Q: The target is a DNA polymerase beta-like N-terminal domain-containing protein from a Thermotogota bacterium, possibly just one domain of it: MEVILLPKFEELAREFEFLAQLVEMIGDNPFKARAYRFAAAKMRERGGEDVTEDAISRLSKEKGVGKAIVEKSRQFLHTGRIEKIEELKSQIPLPLFYLAKKPSIPGRELHRLYCDLKELPPGEIVAVLKEQATELGLENDFFALLEEKISSSN

The starting design is a 65-residue minibinder: NPPSTPAEKEENRRKIERVIARGRRGQVSPYALRALRRYIRRLGREGQMEPADAERFLREVRELL

In silico complex, binder last:
């Protein structure tokens, strides 16, 4: 059976929440991060609804959902990726990139860690994150995933 | 993954110098300073850094810790 599944707005919301975390981590424009989080909240109201061109068009009529949100939503619909996230992946050390996926870590803490650790090699960044794992709420599954991602990128 | 070119080795040295400079301004955590110390020791052991440079950097990091 061939299965053609459209993404759900819950999935798209997670992408925008991640993008907001990345923007905060690098200390970019805080209005961008706020806009991404606002859009994610609107997408979560539609949770299990399929992301379609028509659904994105309806979302675009929401006050506070601008052209950048619509463009990125269409990128995700058609490619499974948001180009800005891939761009940031090339600029941020991989351990910190995957750390930003943890929604429980506040953006200002991500920024502090980025500034503290960004000049270190990935293996040393991982070691520091392990030393602070309890404080950051990081468990063995996070570090196992991270080891896998770093190994495949080498 | 060893540094393979003189340009890569020079960039690593510059990164280390930037971290130490930030450390002198009080802008680097003890966690990051200890991580930097481990990294410098490894570069020295693997022959990826001149011994004099490694000795100097380790002294500078120790003064910050």
């Amino acid at each position: 059976m061939e299965v053609i599944l459209l993404p759900k707005f819950e999935e798209l919301a997670r992408e925008f929440e991640f993008l907001a975390q990345l923007v905060e981590m690098i200390g970019d424009n805080p209005f961008k991060a706020r806009a991404y989080r606002f859009a994610a909240a609107k997408m979560r109201e539609r949770g299990g609804e399929d992301v379609t061109e028509d659904a994105i068009s309806r979302l675009s009529k929401e006050k506070g959902v601008g052209k950048a949100i619509v463009e990125k939503s269409r990128q995700f619909l058609h490619t499974g990726r948001i180009e800005k996230i891939e761009e940031l992946k090339s600029q941020i050390p991989l351990p910190l990139f995957y750390l930003a996926k943890k929604p429980s870590i506040p953006g200002r803490e991500l920024h502090r860690l980025y500034c503290d650790l960004k000049e270190l090699p990935p293996g040393e960044i991982v070691a520091v994150l392990k030393e602070q794992a309890t404080e950051l709420g990081l468990e063995n599954d996070f570090f196992a995933l991270l080891e896998e991602k770093i190994s495949s990128s080498n | 993954n060893p540094p393979s070119t003189p340009a890569e080795k020079e960039e690593n040295r510059r990164k280390i110098e930037r971290v130490i400079a930030r450390g002198r301004r009080g802008q680097v955590s003890p966690y990051a300073l200890r991580a930097l110390r481990r990294y410098i020791r490894r570069l020295g052991r693997e022959g990826q850094m001149e011994p004099a440079d490694a000795e100097r950097f380790l002294r500078e990091v120790r003064e910050l810790l």

Where do they meet?

A: At an acidic site with hydrophobic patches: target C115, D116, L117, E124, A127, V128, E131 and Q132 in helices, and E119, L120 and P121 in a loop. Every structure and binding outcome here is computed, not measured.

From the binder's first helix, R18 and V19 meet target E119, and R22 hydrogen-bonds to the C115 backbone. Binder loop residue S29 hydrogen-bonds to D116. From its second helix, Y31, L36 and Y39 lie against V128, L120 and P121 respectively, while R38 pairs with E124 and E131. Each step makes replacements in the template, the best binder so far.

Q: Can you tell me whether V28H improves affinity?

A: No, predicted affinity is steady. The loop valine only grazes target D116, whereas histidine hydrogen-bonds to its side chain and backbone. Binder K15 also gains a hydrogen bond to the E119 backbone. These bonds may merely repay the cost of displacing water. The template stays.

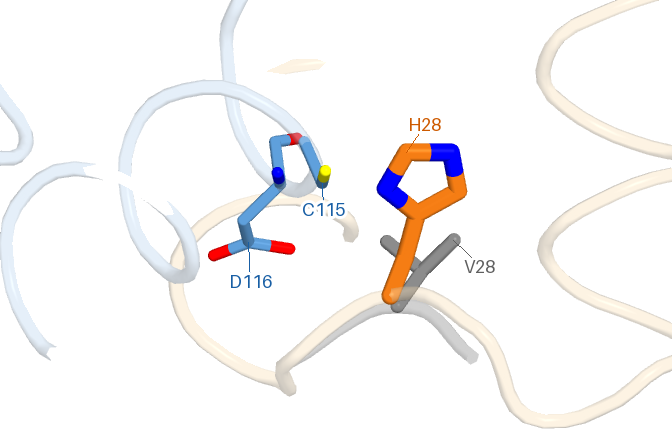
V28H near target C115 and D116, with the old side chain gray, the new one orange and target residues blue. Here and below, any dashes link polar atoms that lie close in one sampled model; the text follows the consensus of the predictions, so the two can differ.

Q: What does A35Y do to affinity?

A: It lowers predicted affinity sharply. This second-helix alanine lightly touches target L120, E124 and V128. With tyrosine, the binder cannot be placed reliably, perhaps because the ring has no room.

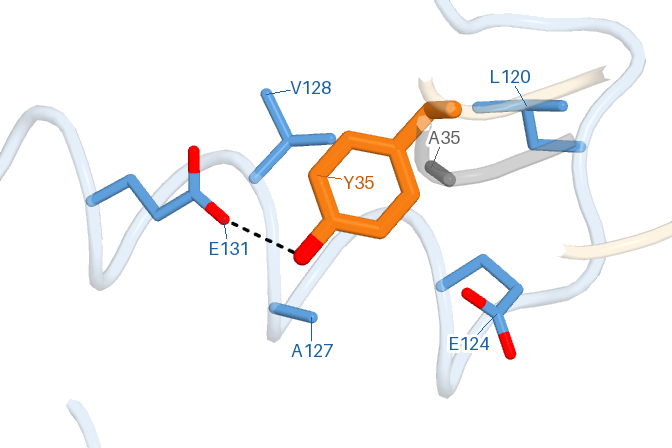
A35Y with target L120, E124 and V128.

Q: Should I expect Y31R to boost binding?

A: No, expect a decline. Arginine keeps tyrosine's contacts with target V128, E131 and Q132, adding a salt bridge to E131 and a hydrogen bond to Q132. The contacts don't explain the loss, though a charged group may be a poor neighbor for V128.

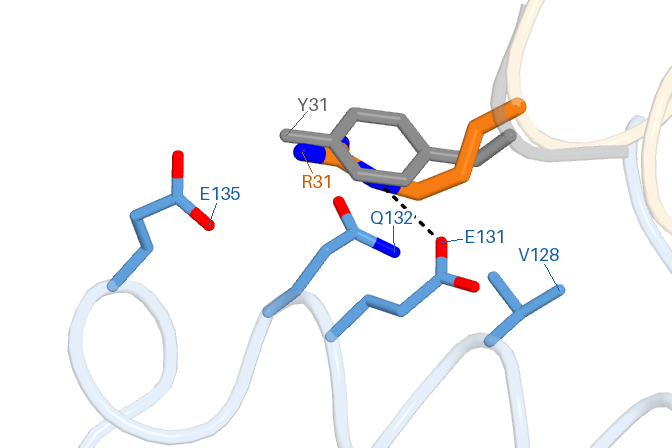
Y31R with target V128, E131 and Q132.

Q: Does the binder bind better with A35S?

A: No, far worse in the prediction, with no dependable pose. Serine is scarcely larger than alanine, so bulk is probably not the whole story. A hydroxyl may be unwelcome beside target L120 and V128.

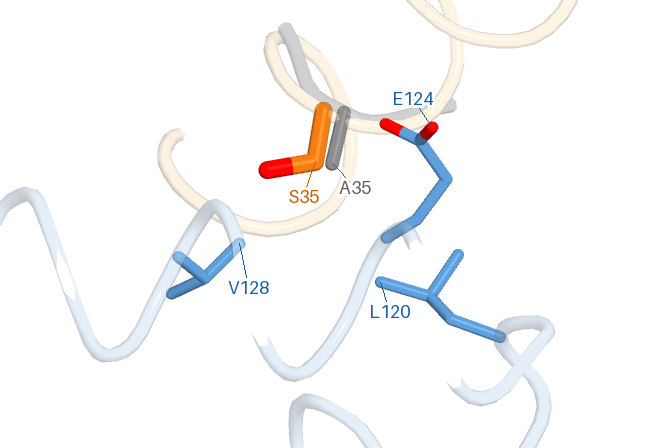
A35S with target L120, E124 and V128.

Q: Does A35Q improve affinity?

A: No, predicted affinity drops steeply, and the binder's position is again uncertain. Glutamine brings both length and polarity to what looks like a tight, partly hydrophobic spot.

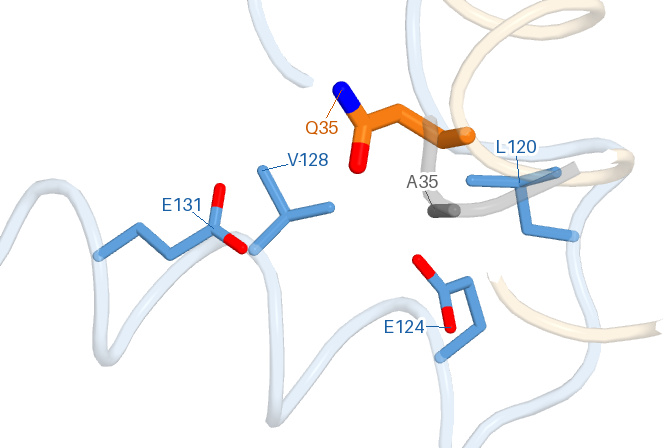
A35Q with target L120, E124, V128 and E131.

Q: What does A35G do?

A: It greatly lowers predicted affinity. Glycine still brushes the same target residues, but binder Y31 loses contact with V128. Alanine probably suits this position by being small, nonpolar and helix-favoring all at once, whereas glycine tends to loosen helices.

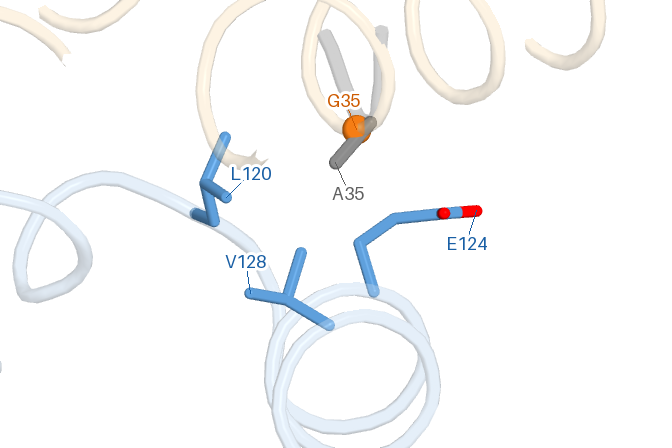
A35G with target L120, E124 and V128.

Q: Should I expect a boost from V28A+Y31L+L36A?

A: Yes, a boost is predicted, and this becomes the template. A28 skims target D116 as valine does, L31 keeps the contacts with V128, E131 and Q132, and A36 touches L120 more lightly than leucine. Binder R18 now rests against E119 and R22 against C115, though R38 loses its salt bridge to E131. Smaller side chains may let the helices settle closer, but no single replacement can take the credit.

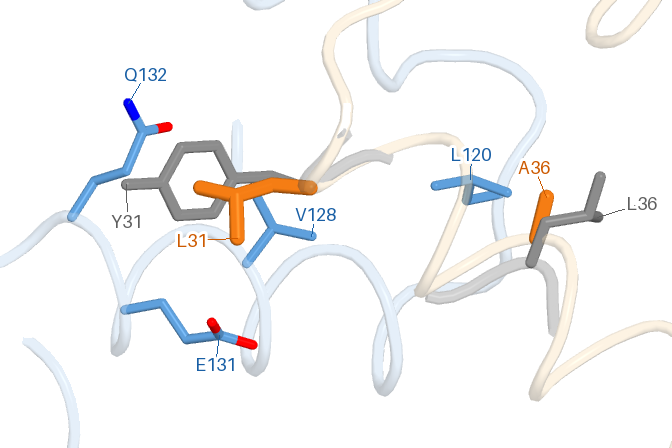
Y31L and L36A with target L120, V128, E131 and Q132.

Q: Is binding better with R22M+S29N+A35Q?

A: No, it is predicted to be far worse, with no trustworthy pose. The replacements affect R22's hydrogen bond to target C115 and S29's to D116. However, A35Q is very damaging alone in the starting design, so this says little about the other two.

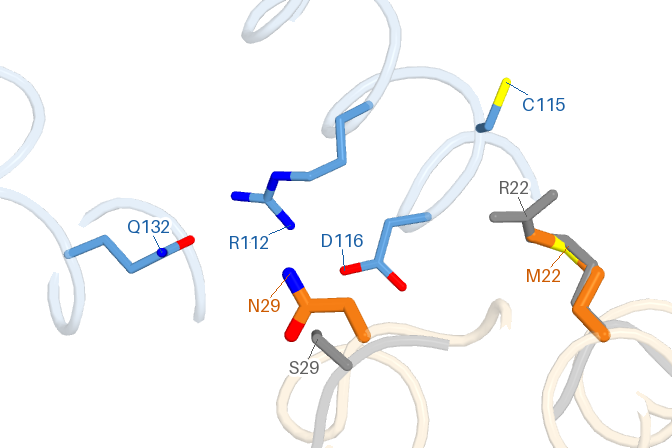
S29N and R22M, laid onto the template's pose, with target C115 and D116.

Q: Can you tell me whether V19I+A28E+A36L improves affinity?

A: No, computed affinity falls a long way. In the template these positions meet target E119, D116 and L120 respectively. All three grow and one becomes acidic, but with no reliable pose, the contacts cannot assign blame.

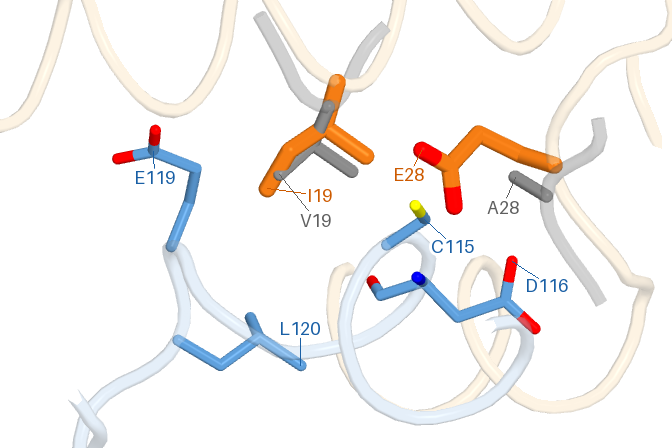
V19I and A28E with target D116, E119 and L120.

Q: What does A28E do on its own?

A: It lowers predicted affinity heavily. Where alanine makes slight contact, glutamate presses a negative charge against target D116. Since histidine is tolerated here, repulsion is a likelier cause than size. This replacement could account for the previous step's loss.

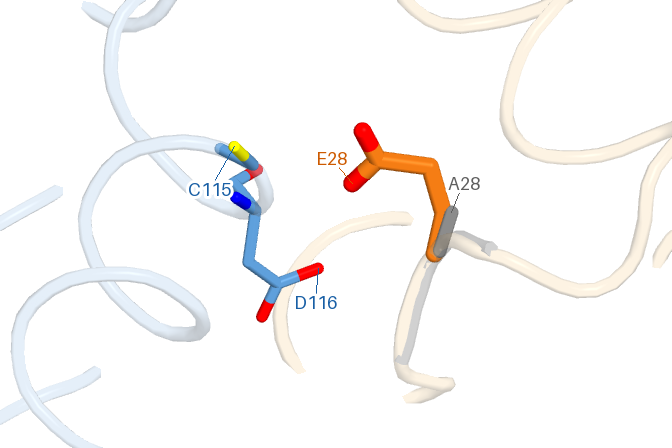
A28E with target C115 and D116.

Q: Should I expect Y39W to boost binding?

A: Yes, expect a boost, and the replacement joins the template. Tyrosine on the second helix lies against target P121, while tryptophan covers both L120 and P121. Binder K15 also comes to rest on E119. The broader ring plausibly buries more of this hydrophobic loop surface.

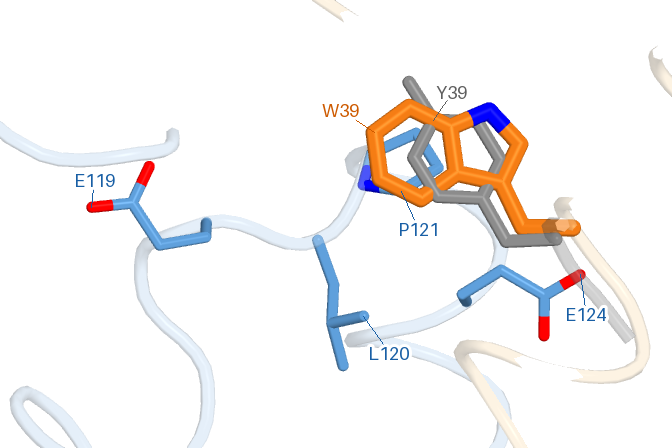
Y39W with target L120 and P121.

Q: Does the binder bind better with K15Y?

A: No, much worse by prediction, and its placement becomes unreliable. Lysine on the first helix lies along target E119. A flexible, positive side chain probably suits that acidic neighbor better than a rigid, neutral ring.

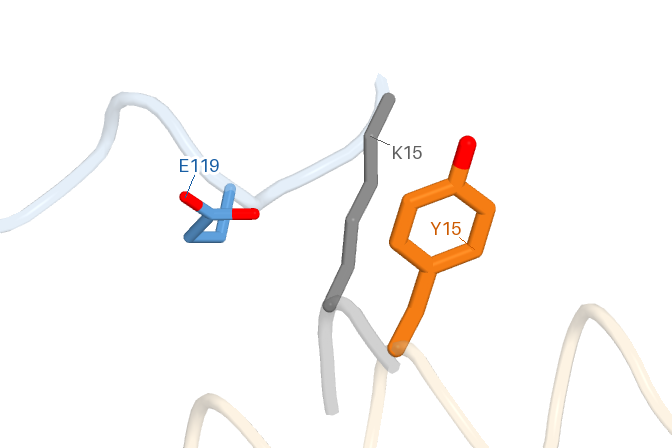
K15Y with target E119.

Q: Does R18Y+A36F+W39H improve affinity?

A: No, predicted affinity drops. Y18 gives up the salt bridge to target E119, instead lying against K118 and E119 and hydrogen-bonding to the C115 backbone. F36 presses on E119 and L120, while H39 keeps P121 but loses L120. Binder V19 also leaves E119, and L31 leaves V128. The new contacts apparently don't repay the losses, but the individual effects cannot be separated.

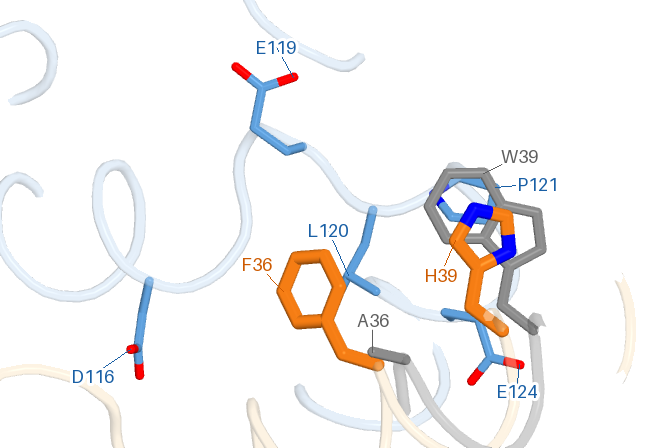
W39H and A36F with target E119, L120 and P121.

Q: What does A36P do to affinity?

A: It lowers it greatly in the model. Proline touches target L120 more fully than alanine, but the binder shifts. S29 loses its backbone hydrogen bond to D116, and L31 leaves E131 and Q132. Proline lacks the backbone NH a helix needs, so it probably distorts the second helix.

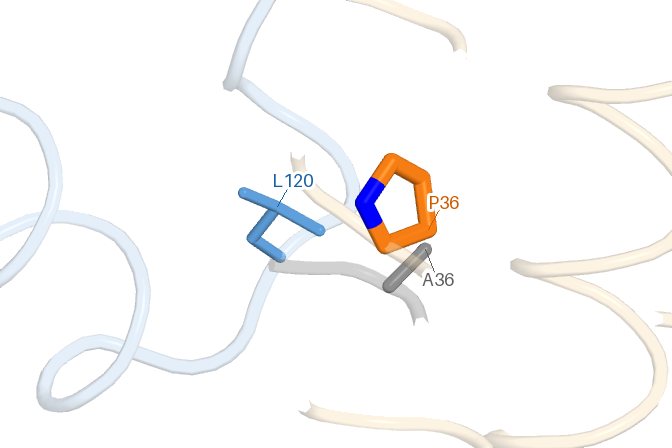
A36P with target L120.

Q: Should I expect Q27N+A32S+A35P to boost binding?

A: No, expect a large decline. Loop residue 27 still grazes target D116, and second-helix residue 32 still sits against it. P35 adds V128 to alanine's contact with L120. Yet S29 again loses its backbone bond to D116, and L31 loses E131. The resemblance to A36P makes proline the suspect, though it is not tested alone.

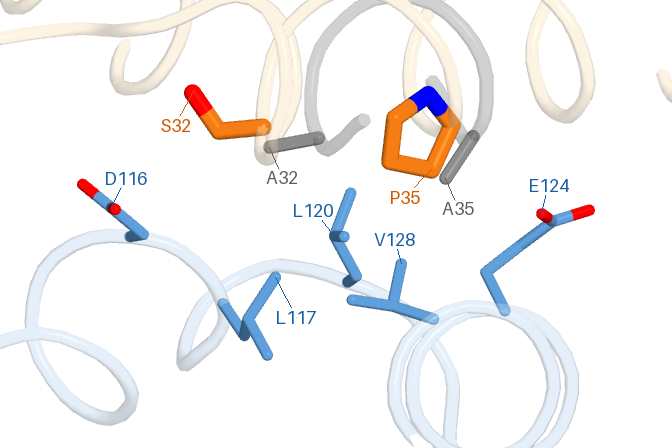
A35P and A32S with target D116, L120 and V128.

Q: Is binding better with R22K+Q27Y+R38K?

A: No, worse, as predicted from the model. K22 keeps the hydrogen bond to the target's C115 backbone, but loses the close fit against C115 and the salt bridge arginine makes to D116 in this template. K38 touches E124 without arginine's salt bridge, and Y27 still only skims D116. Arginine's reach and broad charged tip may matter, though the replacements come together.

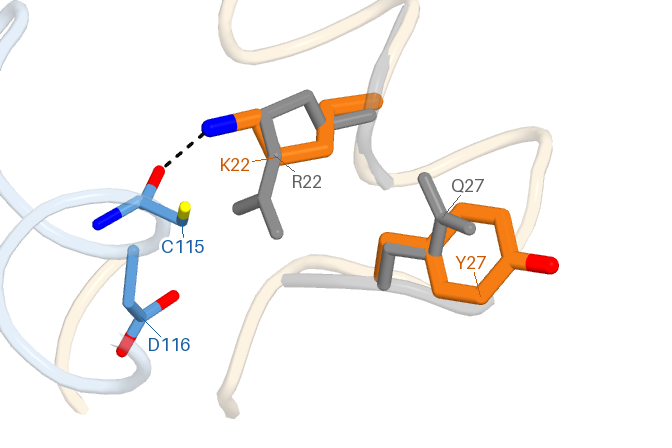
R22K and Q27Y with target C115 and D116.

Q: Which design is best overall?

A: The one carrying V28A+Y31L+L36A+Y39W. It has a confidently modelled interface and is predicted to bind far better than the start: NPPSTPAEKEENRRKIERVIARGRRGQASPLALRAARRWIRRLGREGQMEPADAERFLREVRELL

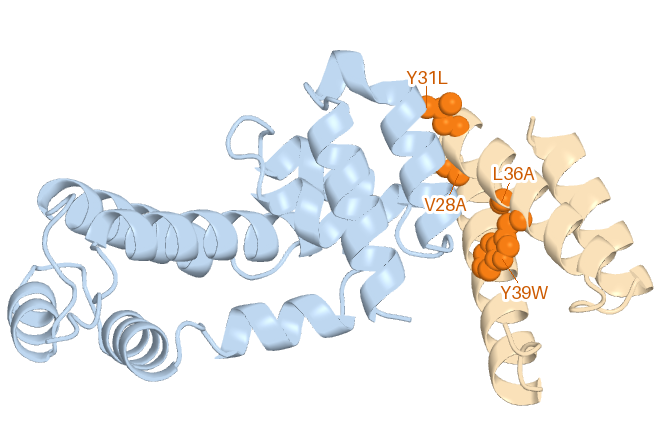
The final complex, with the target pale blue, the binder pale orange and side chains that differ from the start as orange spheres.

Q: What does this target want from a binder?

A: The predictions favor positive side chains along its acidic residues: binder K15 and R18 at target E119, R22 at C115 and D116, and R38 and R42 at E124. Binder S29 supplies hydrogen bonds to D116, while V19 and A32 sit against E119 and D116 respectively.

For the hydrophobic patches, they favor tryptophan at binder position 39 over target L120 and P121, and alanine at 35 beside L120. Leucine at 31, against V128, and alanines at 28 and 36 are supported as a group.

They disfavor an acid at 28, tyrosine at 15, arginine at 31, proline within the second helix, and every alternative tried at 35. Extra hydrogen bonds or salt bridges alone do not ensure better predicted binding.